# Lecture Notes: A Minibinder Against a Bacillales NTF2-Family Protein

The target is a nuclear transport factor 2 family protein from Bacillales.

Target sequence: MTKDEQVVKEIYETFYRSMTQKDTKQLNQILSDDFYLAHMTGYTQVKHEWLSAINSEQMRYFSAQEEGINISVNEETATVDSKNLVDARIYGSHHTWPLRLVLNL

Starting binder: GKKANIRMEFLLSKKLASKLVEEVSDELFEILEEFQKEHPDIKITKETIANLVYLYKFLKARGLSKEEIKEEIKAALKNGIFIFRIELEQ

Predicted structure:
Amino acid sequence: MTKDEQVVKEIYETFYRSMTQKDTKQLNQILSDDFYLAHMTGYTQVKHEWLSAINSEQMRYFSAQEEGINISVNEETATVDSKNLVDARIYGSHHTWPLRLVLNL
Amino acid sequence: GKKANIRMEFLLSKKLASKLVEEVSDELFEILEEFQKEHPDIKITKETIANLVYLYKFLKARGLSKEEIKEEIKAALKNGIFIFRIELEQ
Repeated sequence: MTKDEQVVKEIYETFYRSMTQKDTKQLNQILSDDFYLAHMTGYTQVKHEWLSAINSEQMRYFSAQEEGINISVNEETATVDSKNLVDARIYGSHHTWPLRLVLNL
Repeated sequence: GKKANIRMEFLLSKKLASKLVEEVSDELFEILEEFQKEHPDIKITKETIANLVYLYKFLKARGLSKEEIKEEIKAALKNGIFIFRIELEQ
């Protein structure tokens, strides 16, 4: 793994760690303002709404198990495309939720 | 300090769909029965029911009334797509 791949993977790992630790201050520092979460309903939840939902525990993420990850780096961009099985309570439903994440630097 | 552009998406697996279907409330069940009577030729799949359980809980968490939830669920089923309308401007 190259140095650039290590950097983007560490950001990805810090994101998931912050999410499962309910560390919305660190999430706010990591995330650009164009972050969103697409719900299964098609509703697109923007950064401040998502962080608020975590703070209020409408969403509580407990742990994540990486199911697959692809890292691609060139001279101008770095991308992580991952699928994680996330143990979470979402609007009162506590299940393992599959989540796809695409991270770009 | 460079910030990361992150986009996340909930996915629906068969296993998750089966679990969500077990959480159909009496209210949601009544809505589905009413819709099915109105549209007997529309097939409601297990995956659709799972998505509607999620939508129902999402709308309840946002404080929608019983009638508003029914309207949203029926609209979602009729359109064949799950477009949540945020335009319930307060």

Everything said here about structure or binding comes from computational prediction, and none of it has been measured.

## Strand 1 and helix 5

The first mutant carries F10->M, in the binder's first strand. Its affinity probably rises above that of the starting design. F10 sits against the target's L37, H39, I90, W97 and L99, while its backbone pairs with A38. M10 keeps the pairing and most of these neighbours, giving up I90 and gaining M40. A plausible reason is that a flexible, unbranched side chain settles into this greasy, partly aromatic patch more easily than a rigid ring. The substitution is carried forward, so the incumbent now has M10.

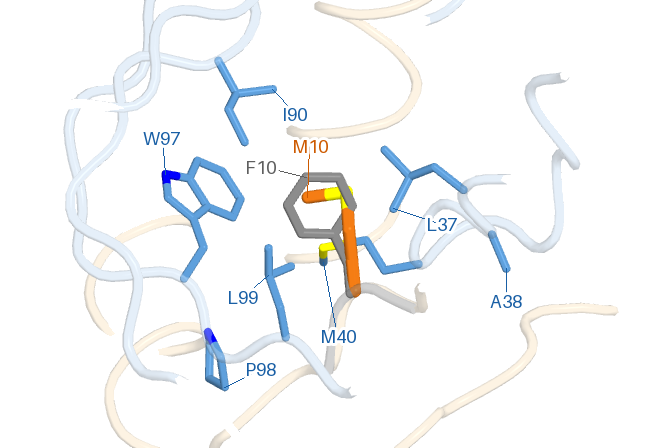
Close-up of F10->M, with the old side chain in gray, the new one in orange and target residues including L37, M40, W97 and L99 in blue. Throughout, dashed lines are the polar contacts of just the one model drawn; the discussion ignores those that don't recur across predictions.

The next mutant is L88->F, in the binder's helix 5. Following this substitution, the complex with the target is predicted to be about equally stable. Neither L88 nor F88 has a lasting contact with the target, which probably explains the small effect. Elsewhere, the binder's R62 gains a contact with the target's Y43. The incumbent stays as it was.

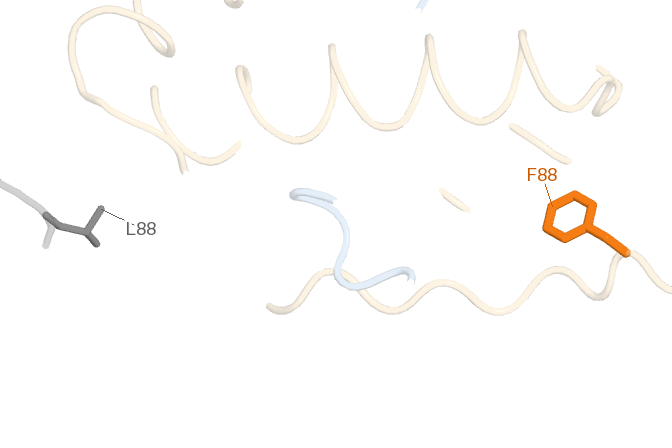
Close-up of L88->F, with the old binder laid onto the new pose and no target residue close enough to be drawn.

## The loop after strand 1, and helix 3

L11 lies in the loop that follows strand 1. Introducing L11->Q into the binder is predicted to keep its affinity for the target about level. L11 rests against the target's P98 and also pairs with it backbone to backbone, and Q11 does both as well. The swap from greasy to polar seems to matter little here, perhaps because the backbone pairing doesn't depend on the side chain. The incumbent keeps L11.

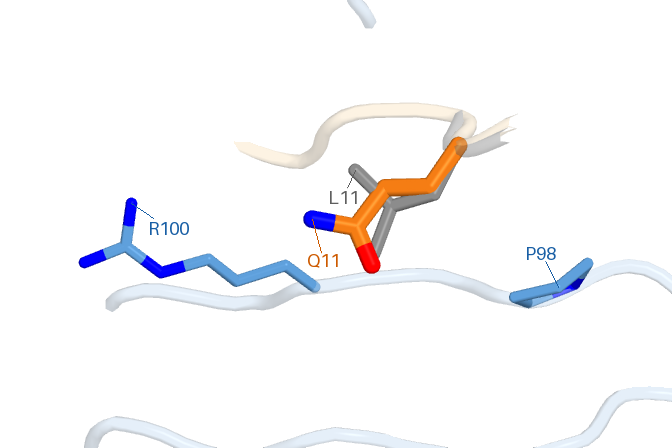
Close-up of L11->Q beside the target's P98 and R100.

The same position is then given an aromatic ring, L11->F. With this substitution applied, binding to the target is presumably maintained. F11 holds the backbone pairing with P98 but loses the side-chain contact. The binder's L20 picks up W97, while its K57 drops a hydrogen bond to S93. These shifts are mixed, and the mutant does not replace the incumbent.

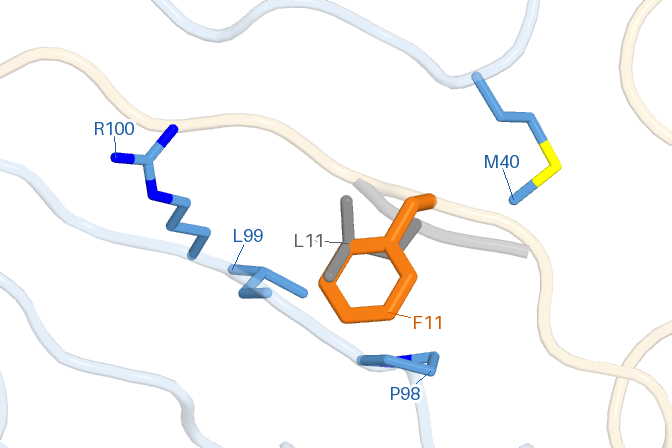
Close-up of L11->F, with the target's M40, P98, L99 and R100 drawn.

In helix 3, the substitution is A61->V. The predicted outcome leaves the complex with the target essentially unchanged. A61 touches the target's Y91, and the slightly larger V61 touches both Y91 and Q58. The extra contact is probably too modest to shift the prediction. A61 remains in the incumbent.

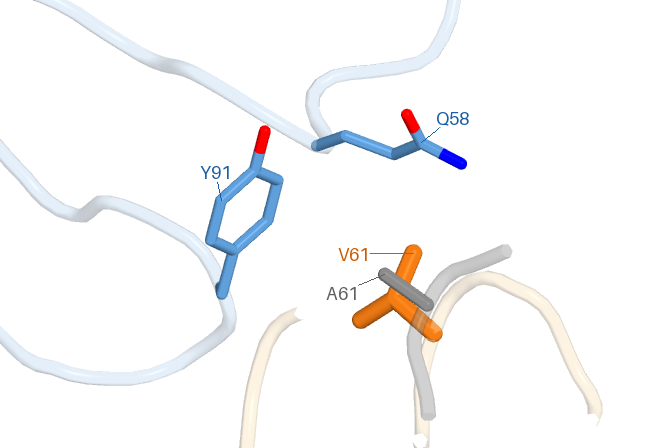
Close-up of A61->V near the target's Q58 and Y91.

## Back along strand 1

The next mutant returns to position 10 with M10->L. Checked in silico, it looks like a wash. L10 keeps the backbone pairing with A38 and the contacts with L37, W97 and L99. It trades H39 and M40 for I90, and two other binder residues lose a neighbour: M8 leaves M19, and K57 leaves S93. Leucine and methionine are both greasy and non-aromatic, which may be why they score alike in this patch. The incumbent keeps M10.

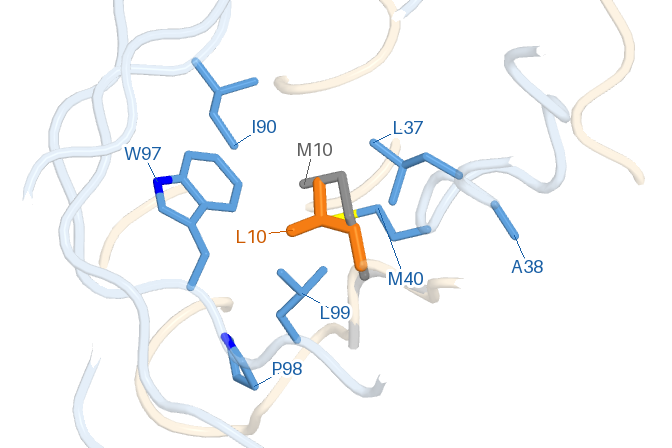
Close-up of M10->L, with target residues including L37, M40, I90, W97 and L99 drawn.

R7 is also in strand 1, where it lies against the target's Y36 and pairs with V102 through its backbone. The substitution is R7->P, and the mutant's affinity probably sinks below the incumbent's. P7 itself retains both contacts, so the losses appear next door: K3 no longer hydrogen-bonds to the backbone of N28, nor N5 to D34. Proline restricts the backbone, and that may disturb its neighbours in the strand and the loop before it. The incumbent keeps R7.

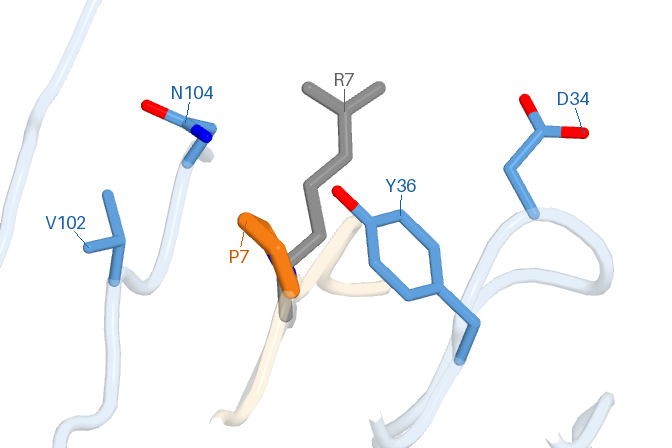
Close-up of R7->P, with the target's D34, Y36, V102 and N104 drawn.

## Helix 1 and its neighbours

Two substitutions come together here: L12->E, in the loop before helix 1, and E23->Q, within that helix. Following them, the complex with the target is predicted to be far less stable. L12 touches the target's M40, and E12 touches nothing. E23 hydrogen-bonds to S93 and H95, and Q23 keeps only H95. Contacts from M10 to L37, Y54 to Y91 and K57 to S93 disappear too. Replacing a greasy side chain with a charged one beside M40 is a likely contributor, but the pair can't be separated. Neither substitution is carried forward.

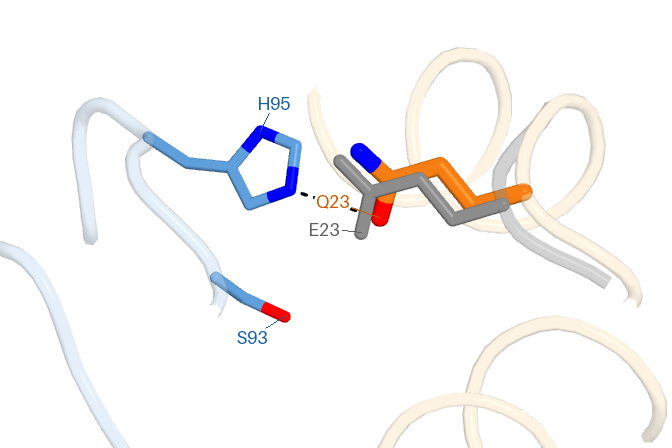
Close-up of E23->Q beside the target's S93 and H95.

K19 sits in helix 1 and only grazes the target's H95. Introducing K19->I is predicted to lower the binder's affinity for the target. Yet I19 makes a fuller contact with H95 than lysine does, so the contacts don't explain this result. It's a useful reminder that an added contact need not mean a better prediction. K19 stays in the incumbent.

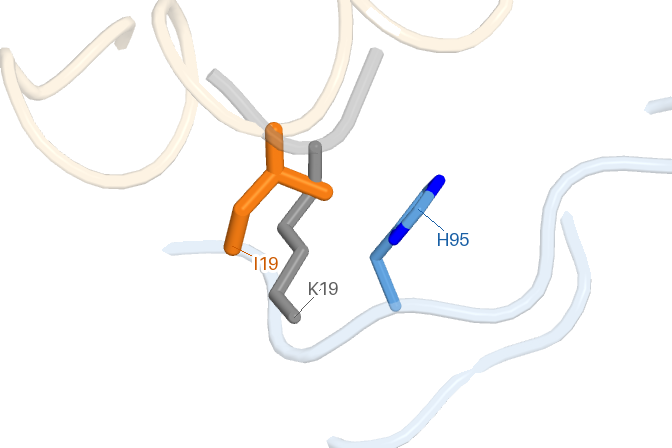
Close-up of K19->I beside the target's H95.

The next mutant combines K3->F, in the binder's N-terminal loop, with K19->S. With both applied, binding to the target is presumably maintained at about the same level. K3 hydrogen-bonds to the backbone of N28 and lies along I30, L31 and S32, with the like-charged K47 nearby. F3 loses that hydrogen bond but rests on Q29, L31 and S32, while S19 still only grazes H95. Removing a positive charge near K47 may help offset the lost hydrogen bond. The incumbent is unchanged.

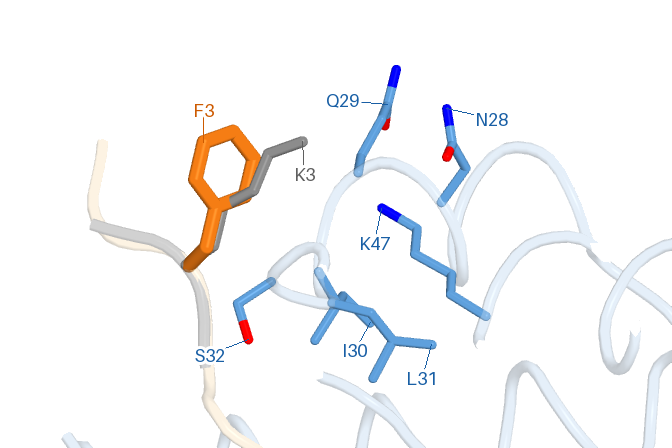
Close-up of K3->F, with target residues N28 to S32 and K47 drawn.

## Where strand 1 meets helix 3

This mutant pairs M10->F with Y54->L, the second in helix 3. The predicted outcome strongly destabilizes the complex with the target. F10 touches L37, H39, M59, I90, W97 and L99, so it is hardly short of neighbours. Y54, by contrast, hydrogen-bonds to H39 and lies against H39, M40, T41, I90, Y91 and W97, of which L54 keeps only M40 and W97. Leucine can offer neither a ring nor a side-chain hydrogen bond, a probable part of the problem, though the two substitutions weren't tested apart. The incumbent keeps M10 and Y54.

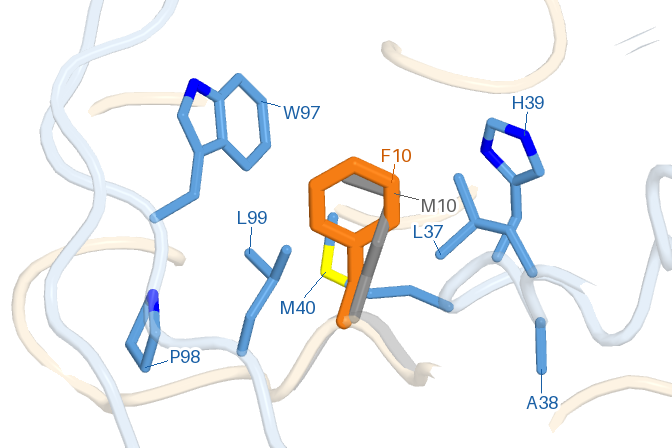
Close-up of M10->F, with target residues including L37, H39, M40, W97 and L99 drawn.

## The N-terminal loop

Position 3 is now given a neutral polar side chain, K3->Q. Checked in silico, this too looks like a wash. Q3 still lies along I30, L31 and S32, and it hydrogen-bonds to the backbones of N28, Q29 and L31, where K3 reaches only N28. Glutamine also removes the like charge near K47. Neither change moves the prediction noticeably, and the contacts don't say why. The incumbent keeps K3.

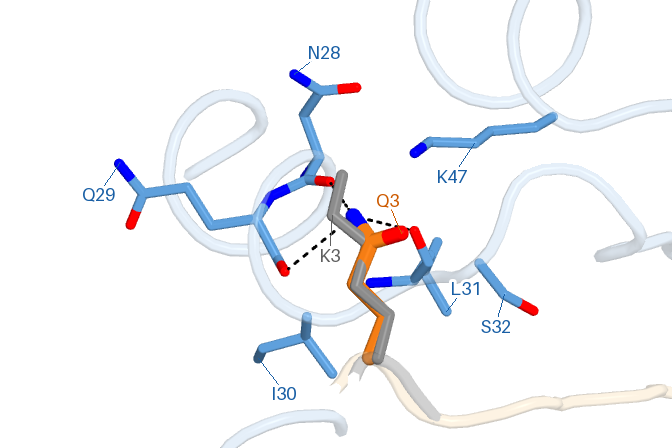
Close-up of K3->Q, with target residues N28 to S32 and K47 drawn.

Next door, the substitution is A4->L. The mutant's affinity probably stays level with the incumbent's. A4 is held mainly by its backbone, which hydrogen-bonds with I30 and S32, and its small side chain touches L103. L4 keeps all of this and adds I11 and I30, while K3 loses its hydrogen bond to N28. The greasy gain and the polar loss may roughly cancel. A4 stays.

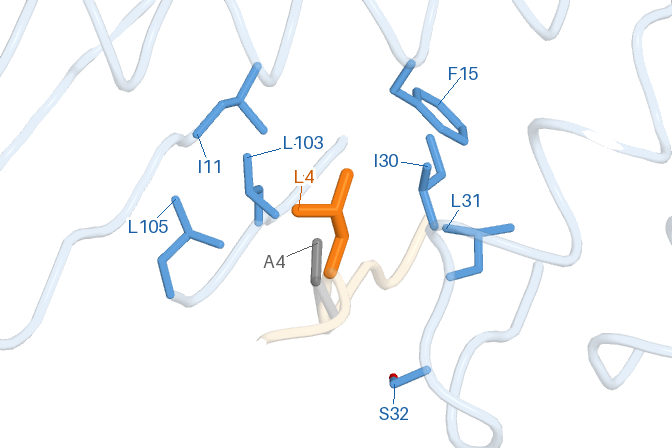
Close-up of A4->L, with target residues including I11, I30, S32 and L103 drawn.

## The loop and strand 1 again

Position 11 now receives a positive charge, L11->K. Following this substitution, the complex with the target is predicted to be about equally stable. K11 keeps both the contact and the backbone pairing with P98, and adds a contact with R100. Since lysine and arginine carry like charges, that extra contact may bring little benefit. The incumbent still has L11.

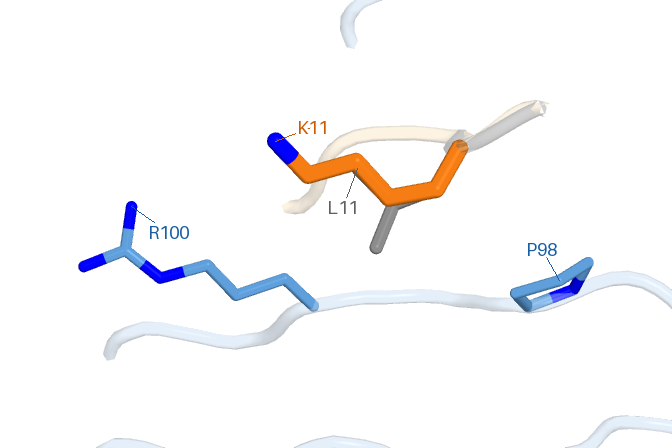
Close-up of L11->K beside the target's P98 and R100.

The next mutant combines R7->M with S13->F, in the loop leading to helix 1. Introducing the pair is predicted to lower the binder's affinity for the target by a large margin. M7 has no lasting contact, so both Y36 and the backbone pairing with V102 are gone. F13 gains M40, but N5 loses D34, M8 loses L101 and K57 loses S93. The damage spreads along the strand, and the contacts can't show which substitution starts it. Both are dropped.

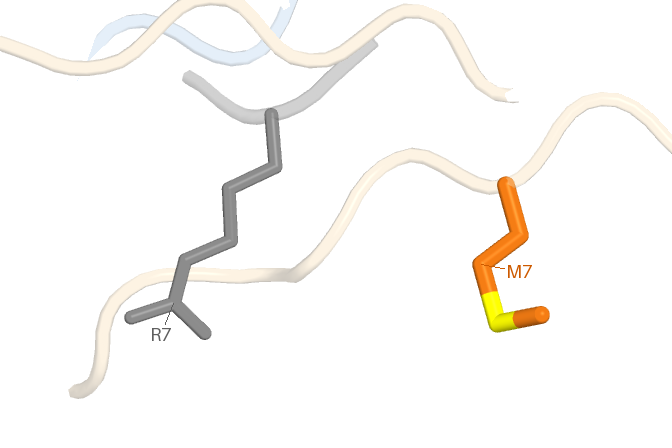
Close-up of R7->M, with the old binder laid onto the new pose and no target residue close enough to be drawn.

## Helix 3 over the target's aromatic patch

Here N51->M and Y54->H arrive together, both in helix 3. With them applied, binding to the target is presumably enhanced. N51 only grazes M40 and T41, whereas M51 sits firmly against M40. H54 keeps the hydrogen bond to H39 and the contacts with M40, Y91 and W97, though it gives up I90, T41 and the packing against H39. K19 gains H95, while L55 loses T41 and K57 loses S93. Greasy M51 beside M40, along with a ring at 54 that can still hydrogen-bond, may account for the gain, but the shares are unknown. Both substitutions are carried forward, so the incumbent now has M10, M51 and H54.

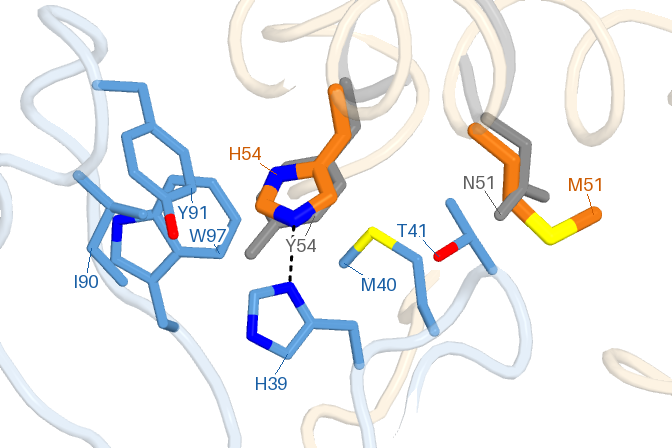
Close-up of N51->M and Y54->H, with the target's H39, M40, T41, I90, Y91 and W97 drawn.

## Both ends of the binding surface

The next mutant joins K3->G to R7->E. The predicted outcome leaves the complex with the target much as it was. G3 merely skims Q29 to S32, where K3 lies against I30, L31 and S32. E7 keeps Y36 and the pairing with V102, and adds a hydrogen bond to Y36. Elsewhere, N5 gains a hydrogen bond to N104 and L20 gains M40, but A4 loses L103 and E9 loses its salt bridge with R100. These gains and losses may balance. The incumbent remains.

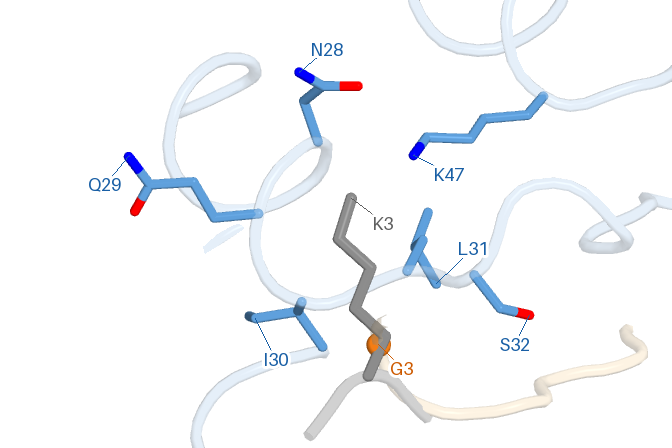
Close-up of K3->G, with target residues N28 to S32 and K47 drawn.

The following mutant carries E23->T, in helix 1, and R85->H, in helix 5. Checked in silico, it looks like a wash. E23 hydrogen-bonds to S93 and H95, while T23 only brushes H95, and K19 loses its contact with H95. Position 85 touches nothing before or after. The lost hydrogen bonds seem to cost little, perhaps because they lie near the surface's edge. The incumbent keeps E23 and R85.

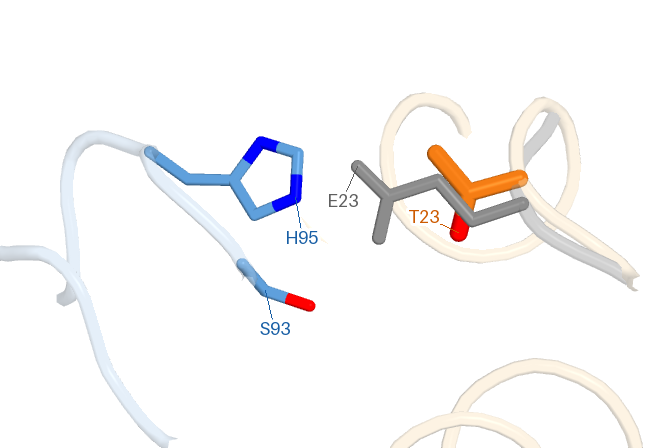
Close-up of E23->T beside the target's S93 and H95.

The overall best is therefore the design with F10->M, N51->M and Y54->H, predicted to bind better than the starting design.

Final binder: GKKANIRMEMLLSKKLASKLVEEVSDELFEILEEFQKEHPDIKITKETIAMLVHLYKFLKARGLSKEEIKEEIKAALKNGIFIFRIELEQ

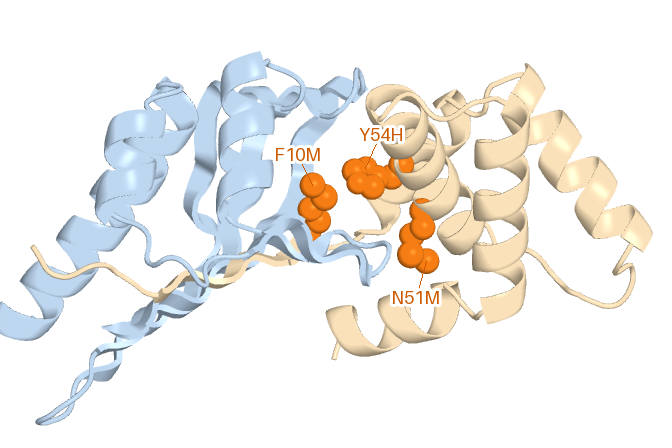
The whole final complex, with the target in pale blue, the binder in pale orange and the side chains that differ from the start as orange spheres.

## What this target wants from a binder

The predictions favor a binder whose first strand pairs with the target's backbone around Y36, A38, R100 and V102. Along that strand, I6, M8 and M10 supply greasy contacts. Only position 10 was varied: methionine and leucine score alike, and phenylalanine looks less suitable. Position 7 tolerates glutamate, at least alongside K3->G, but proline is best avoided. Methionine there is suspect, though it was tested only with S13->F.

Over H39, M40, Y91 and W97, helix 3 seems to want a ring that can hydrogen-bond at position 54, with methionine at 51 as a promising partner. Leucine at 54 and glutamate at 12 are both doubtful, since each appeared only in a pair that fared far worse. Isoleucine at 19 is better avoided, despite its contact with H95.

Positions 3, 4, 11 and 61 accept the varied side chains tried there with little predicted change, so they offer room for other design goals. The same holds for 88, which lies away from the target. The contacts of I6, M8, L16, F58 and R62, including R62's salt bridge with E49, were never tested by substitution. Keeping them is the cautious choice, not a demonstrated need.